A histidine flanked by valines and arginines marks the largely helical site on this target, a HEAT domain containing protein from Halothiobacillus. The binder was a 119-residue nanobody, numbered sequentially along its chain rather than by an antibody scheme. All structures and outcomes here were computed, and none was checked by experiment.

Target sequence: MAATFFCPQCFTKVAESTEICPHCHTNIKQYLHHVPYVTRLIHALGHPESEARMSATIALAGLAAPEAVKPLLDLIAQWPSDVVQGTQAIDALMQINTKEARQGIDTISKTHPSAVIRHVAERALSRLLEG

Starting nanobody: EVQLVESGGGLVQPGGSLRLSCAASGRTSRILFMGWFRQAPGQEREFVALINADDDLIDYSDSAKGRFTISRDNAKNTVYLQMNSLKPEDTGVYFCAALIIDRGIKVYWGQGTQVTVSS

A model of the two together, with the target as the first chain:
């Protein structure tokens, strides 16, 4: 796909050369320079493009960032029919493996509207308890 | 290290039927779910149906409910998607998927099979 650029704050499509977002007025270079990478990844979990949300999820898993736990749980709840995204978010929670992540996975296994996601969460929790 | 091979796609008129097959090979014992996703040109890949490998847990998308049936033959490590009452909006590439849980969770994809519904 040809490169498409988005404002890192509001996700409006912009030209690569854009310095000030025409929609939210963010200085794009300054934003990228001053906002921490983990914070930008968490913000990208709200991106309108599913590929961007998936990339952010994978990167957060690799960082094992505890502050991503609540946003990842929210992602799973917000997109209940996107089972691939939900599965990858559960995998990220497994990698983070904090008490909050495990409690969130347990809740998902009991309450999520997708039977597939509930079953994936149950198996994820079982794997975490084995090791 | 799981390979998925789809078959059964083709060209069909509106109202017609097709049956897709997906055979899994390799280390299939860790497969938790198998099923189908589809992608029309310019659109995101969307969920169609998933079936659990161990029990009869099945989930369908809203667009598939009532028209599509997923089933499995565990002896052949194969899942099927029976698609009835096909509509032009069902056109796309249908991908077999296998959800594997090992140390983490992985999704394996087939190469896809084209389904075209048009007069």

In the starting model, the binder's CDR1 and CDR2 lay along the target stretch from Ala115 to Arg123, with binder Phe33 against target Val116, His119 and Val120. CDR3 reached target Arg123 and Arg127 and the helix bearing Thr87, Ile90, Asp91 and Met94. From the framework, Phe37 and Trp109 covered target Val84.

Carrying I101L, the binder was predicted to bind better than the starting design. In CDR3, Ile101 had rested against target Arg123 and Arg127, and leucine kept both while also reaching Met94. Moving the branch farther from the backbone probably improved the fit between the methionine and the arginines' nonpolar stems. Binder Leu32 drew back from target His119 and Val120, and binder Glu44 moved away from the similarly charged target Glu49. This design became the current lead.

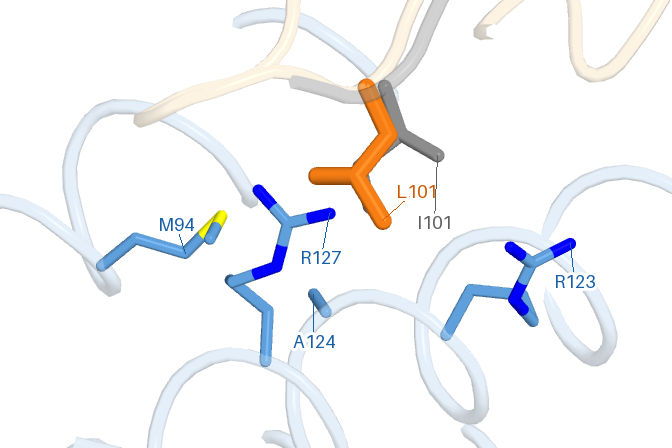
I101L beside target Met94, Arg123, Ala124 and Arg127, with the old side chain gray, the new one orange and target residues blue. Here and below, any dashes link polar atoms that lie close in one sampled model; the discussion ignores those that don't recur across predictions.

Predicted binding by the L32A/F33L/L101V/D102E variant trailed far behind that of the current lead. In CDR1, Ala32 only grazed the target, and Leu33 kept target His119 but lost Val116 and Val120. Binder Val101 still met target Met94 and Arg123, and Glu102 preserved the backbone hydrogen bond to target Arg127. Shrinking several nonpolar side chains together probably left the helix poorly covered, and the edits were dropped.

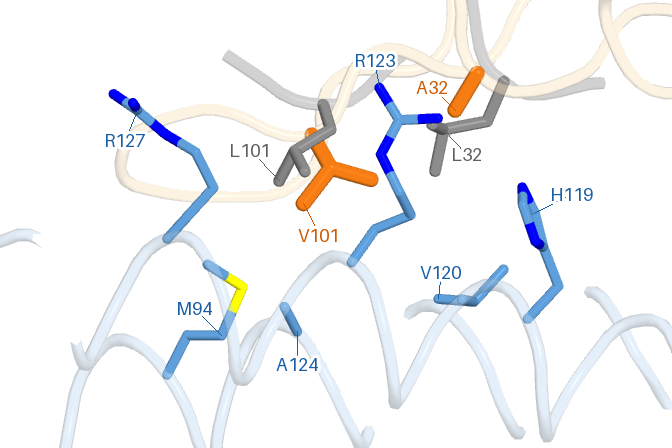
L101V and L32A with target Met94, His119, Val120, Arg123 and Arg127.

The N52D/D59N/R103S/I105L variant's computed affinity decreased sharply from that of the current lead. In CDR2, position 52 exchanged a hydrogen bond to target His119 for a salt bridge with Arg123. Binder positions 59 and 103 kept their partners, and Leu105 gained packing against target Asp91 and Val120. Elsewhere, binder Leu99 left target Thr87, and binder Glu44 lost its bond to the backbone of target Ser50. These mixed changes did not explain so large a fall.

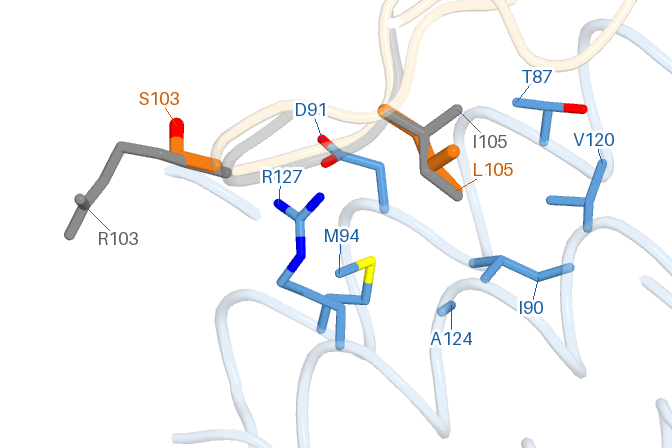
I105L and R103S with target Thr87, Ile90, Asp91, Met94, Val120 and Arg127.

Against the target, the R30W/L32Q/L99M/I105M design was predicted to perform far worse than the current lead. No reliable placement emerged, so its contacts were unknown. Beforehand, binder Leu32 had met target Arg123, binder Leu99 and Ile105 had sat on the target helix bearing Thr87, and binder Arg30 had lacked a steady partner. Replacing branched nonpolar groups with more flexible chains may have loosened the fit.

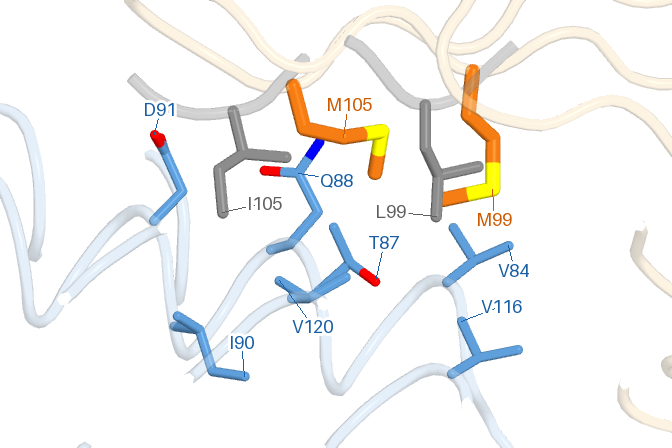
I105M and L99M with target Val84, Thr87, Ile90, Asp91, Val116 and Val120.

For L50I/N52T, the computed call was far worse than the current lead. Within CDR2, Ile50 met target Val83 and Val116 as leucine had, while Thr52 lay against target Val116 and His119 without asparagine's hydrogen bond. Binder Phe33 shifted from target His119 toward Thr87, which binder Ile105 no longer contacted. The beta-branched replacements may have disturbed the neighbouring packing, outweighing a new hydrogen bond from binder Asp59 to target Ser114.

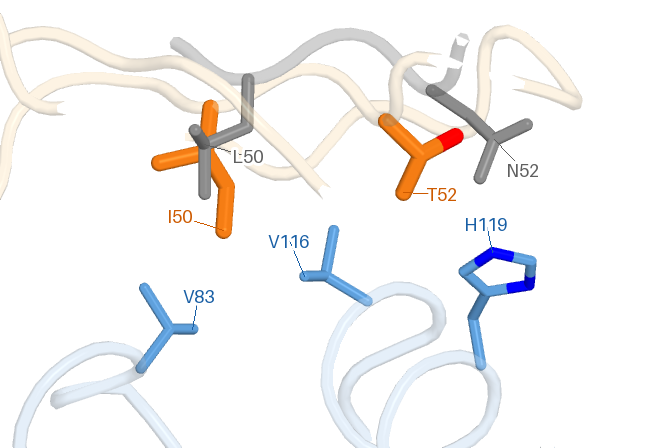
L50I and N52T with target Val83, Val116 and His119.

With G104R/I105L, the binder's modelled hold on the target was tighter than the current lead's. In CDR3, Gly104 had scarcely reached the surface, whereas arginine lay along target Asp91 and Gln95 and formed a salt bridge with the aspartate. Binder Leu105 kept the backbone hydrogen bond to target Asp91 and extended its packing to that residue and Val120. Charge pairing and fuller packing could both have helped, though neither was isolated here. The current lead now carried I101L/G104R/I105L.

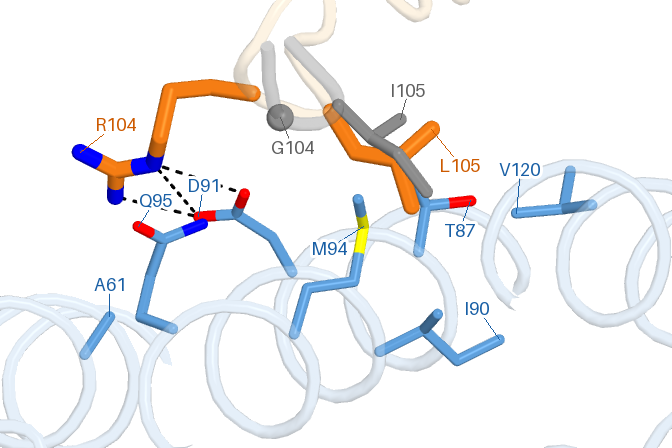
I105L and G104R with target Thr87, Ile90, Asp91, Met94, Gln95 and Val120.

Carrying R30D/F33N/R103Q/R104N, the binder was expected to bind far worse than the current lead, and its position on the target was uncertain. The edits removed the Phe33 ring that had covered target Val116, His119 and Val120, along with the arginine paired with target Asp91. Those losses seemed likelier causes than replacing binder Arg30 and Arg103, which had made little contact.

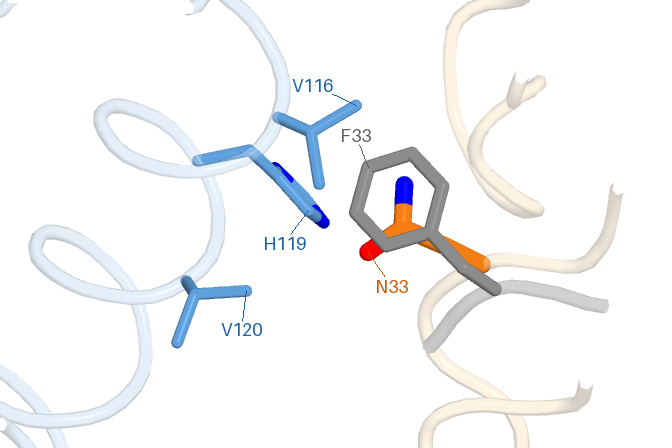
F33N with target Val116, His119 and Val120.

Modelled binding by the F33Y/L105V variant fell far short of the current lead's. Binder Tyr33 gained a hydrogen bond to target His119 but gave up Val120. The shorter Val105 in CDR3 kept its backbone bond to target Asp91 but no longer reached Ile90 or Met94, and binder Leu57 lost target Ala115. The added polar bond apparently could not repay the lost packing.

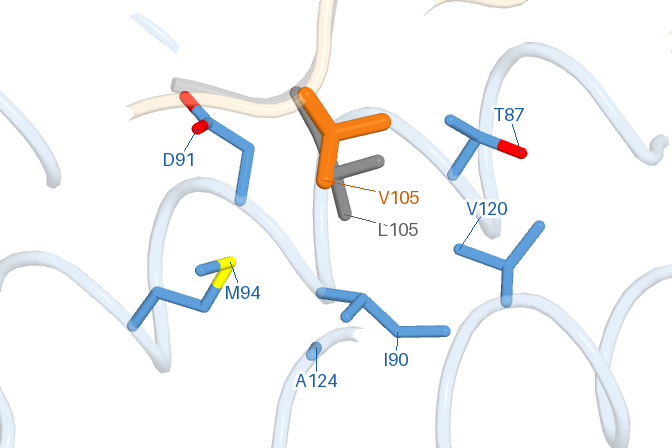
L105V with target Thr87, Ile90, Asp91, Met94 and Val120.

The N52F/L101E variant's predicted affinity dropped steeply relative to the current lead. Binder Glu101 formed salt bridges with target Arg123 and Arg127 but abandoned Met94. Binder Phe52 replaced a hydrogen bond with packing on target Val116, His119 and Val120, while binder Phe33 lost target His119 and binder Leu105 lost target Ile90 and Val120. The new ring may have crowded its neighbours, and exposed salt bridges often return little once the cost of shedding water is paid.

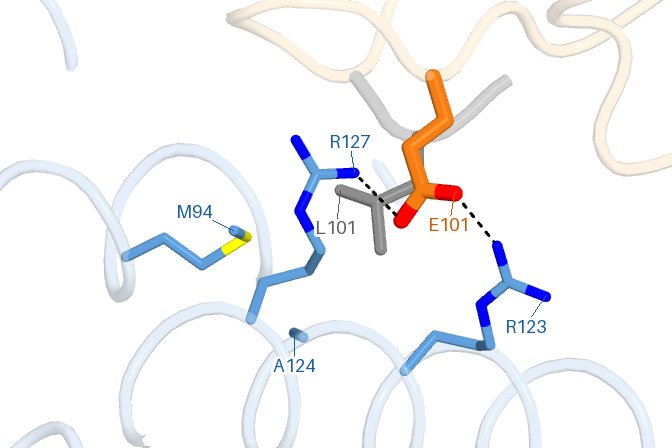
L101E with target Met94, Arg123, Ala124 and Arg127.

In the predictions, the F33M/L99V/R104L/L105H design performed far worse than the current lead and yielded no trustworthy complex. Binder Leu99 had made only light contact, but the other edits took away the ring over target Val116, the charge opposite Asp91 and the leucine beside Ile90. A polar histidine probably suited that last spot poorly, although the blame could not be divided.

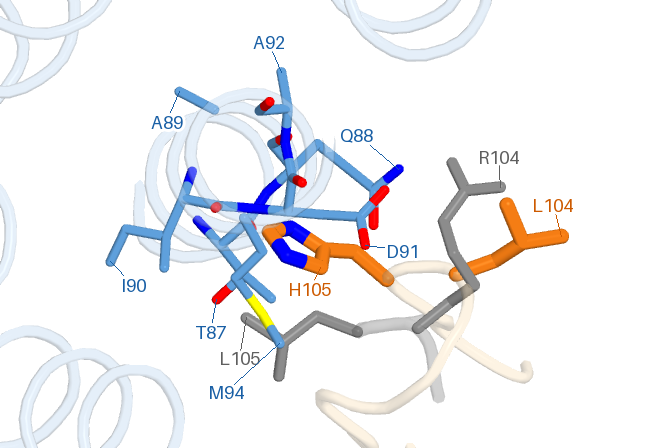
L105H and R104L, with the variant laid onto the earlier design's pose, near target Thr87, Ile90, Asp91 and Met94.

The computed verdict on L101D/V107L was much weaker binding than the current lead's. Binder Asp101 paired with target Arg127 at the expense of packing on Met94 and Arg123. Farther along CDR3, Leu107 settled against target Val83 and Thr87, where valine had made only glancing contact with the helix, but binder Leu105 lost target Thr87. An acid at binder position 101 had again accompanied a large decline, suggesting that packing mattered more there than charge, though neither acid was tried alone.

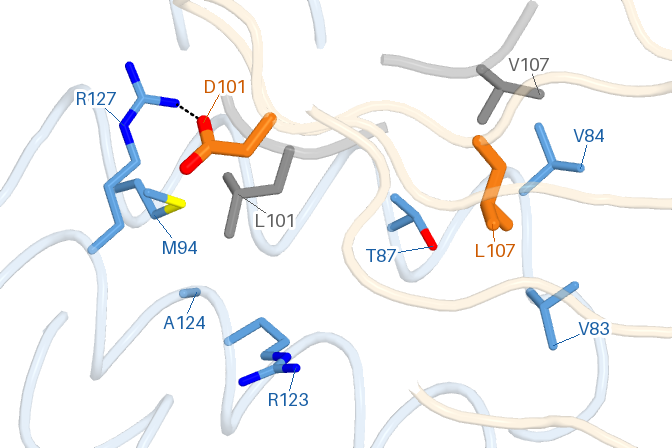
L101D and V107L with target Val83, Thr87, Met94, Arg123 and Arg127.

With F33Y/N52D/L57T/D102Q, the predicted hold was far looser than the current lead's. Binder Tyr33 kept all of phenylalanine's partners this time and hydrogen-bonded to target His119, while binder Asp52 lost asparagine's bond to that histidine. Binder Thr57 fell short of target Ala115, and Gln102 in CDR3 retained the backbone bond to target Arg127. A poorly paired charge and thinner CDR2 packing were plausible costs.

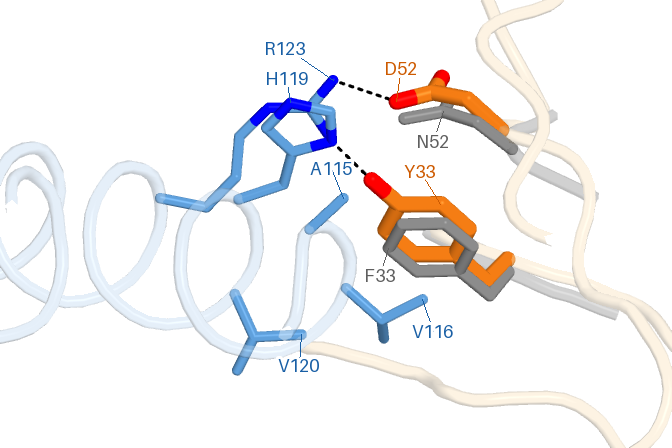
F33Y and N52D with target Ala115, Val116, His119, Val120 and Arg123.

Carrying D55V, the binder was predicted to bind much like the current lead. Neither aspartate nor valine at this CDR2 position held a consistent contact with the target, which fitted the neutral result. The lead was unchanged.

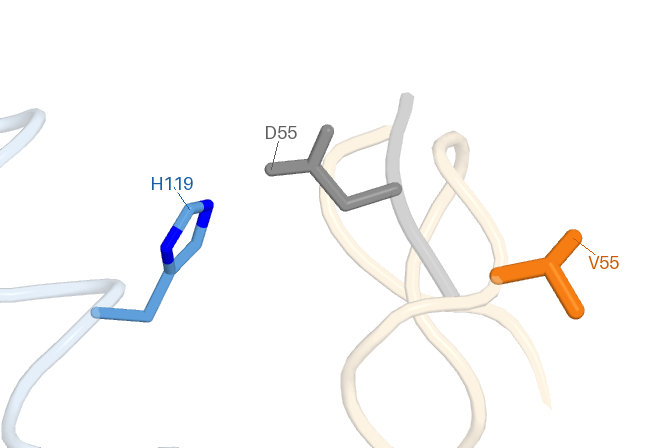
D55V near target His119.

Computed binding by the D54E variant resembled that of the current lead. In CDR2, Asp54 had no stable partner, and the longer glutamate merely brushed target Arg123. The extra reach apparently added little, and the edit was not kept.

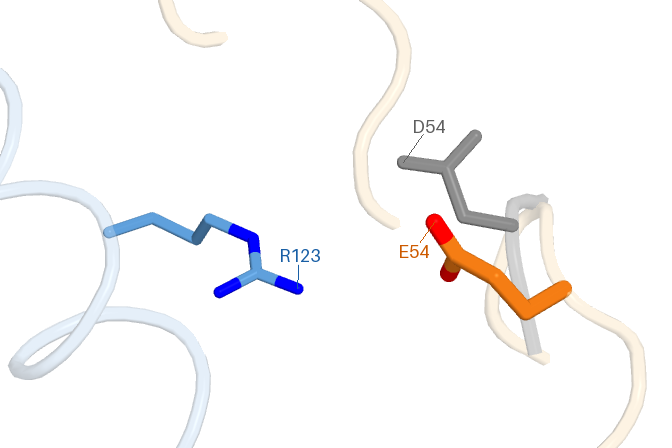
D54E near target Arg123.

The N52A/D55V/L99I/V107I variant's modelled affinity increased over that of the current lead. Binder Ala52 gave up the hydrogen bond to target His119, but binder Val55 now leaned on that ring. In CDR3, Ile107 made firmer contact than valine with target Val84 and Thr87, while position 99 stayed marginal. Because D55V alone had been neutral, any benefit from it probably depended on its companions, perhaps on room left by alanine. All four edits entered the current lead.

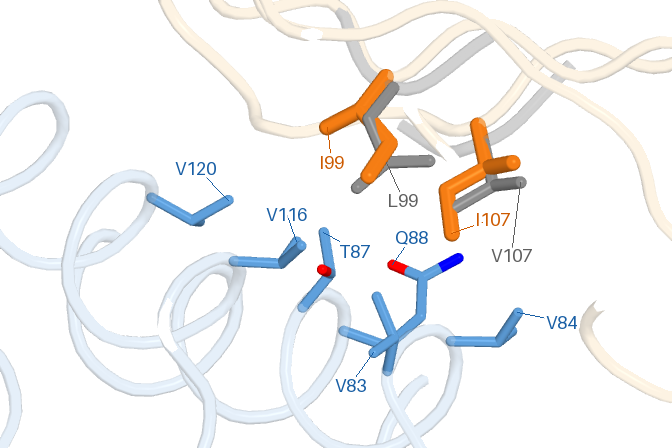
V107I and L99I with target Val84, Thr87, Gln88, Val116 and Val120.

Against the target, the R104P design was predicted to perform worse than the current lead. Proline barely reached target Asp91 and Gln95, the salt bridge vanished, and binder Asp102 lost its backbone bond to target Arg127. This single edit supported keeping the arginine, although proline's constraint on the loop may have shared the blame.

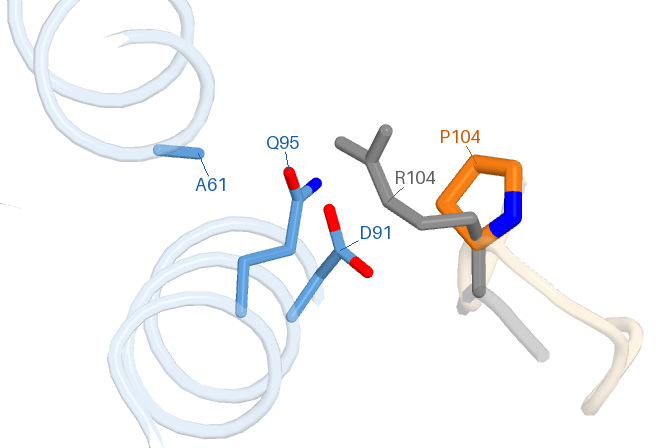
R104P with target Ala61, Asp91 and Gln95.

The best design overall carried N52A/D55V/L99I/I101L/G104R/I105L/V107I. It was predicted to bind far better than the start, with a confidently modelled interface in which binder Asp54 also formed a salt bridge with target Arg123.

Final nanobody: EVQLVESGGGLVQPGGSLRLSCAASGRTSRILFMGWFRQAPGQEREFVALIAADVDLIDYSDSAKGRFTISRDNAKNTVYLQMNSLKPEDTGVYFCAAIILDRRLKIYWGQGTQVTVSS

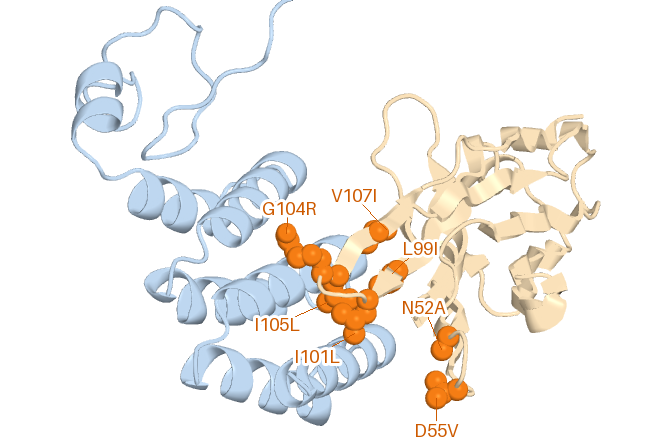
The whole final complex, with the target pale blue, the binder pale orange and side chains that differ from the start as orange spheres.

The predictions favored broad nonpolar coverage of the target's helices, with charge at selected spots. In CDR3, that meant leucine at 101 against target Met94, Arg123 and Arg127, arginine at 104 opposite target Asp91, leucine at 105 spanning target Thr87, Ile90, Met94 and Val120, and isoleucine at 107 beside target Val84. Backbone hydrogen bonds tied this loop to target Asp91 and Arg127. Only binder positions 101 and 104 among these were probed by single edits.

Around target Val116 and His119, the favored binder kept Phe33, Leu50 and Leu57 and combined a small residue at 52 with valine at 55, while framework Phe37 and Trp109 stayed on target Val84. The predictions disfavored designs that replaced binder Phe33, put an acid at 101, placed aspartate, threonine or phenylalanine at 52, shortened 105 or made it polar, or introduced proline at 104. Most of those cautions came from combined edits, but they repeatedly suggested that a new salt bridge or hydrogen bond was a poor trade for established packing.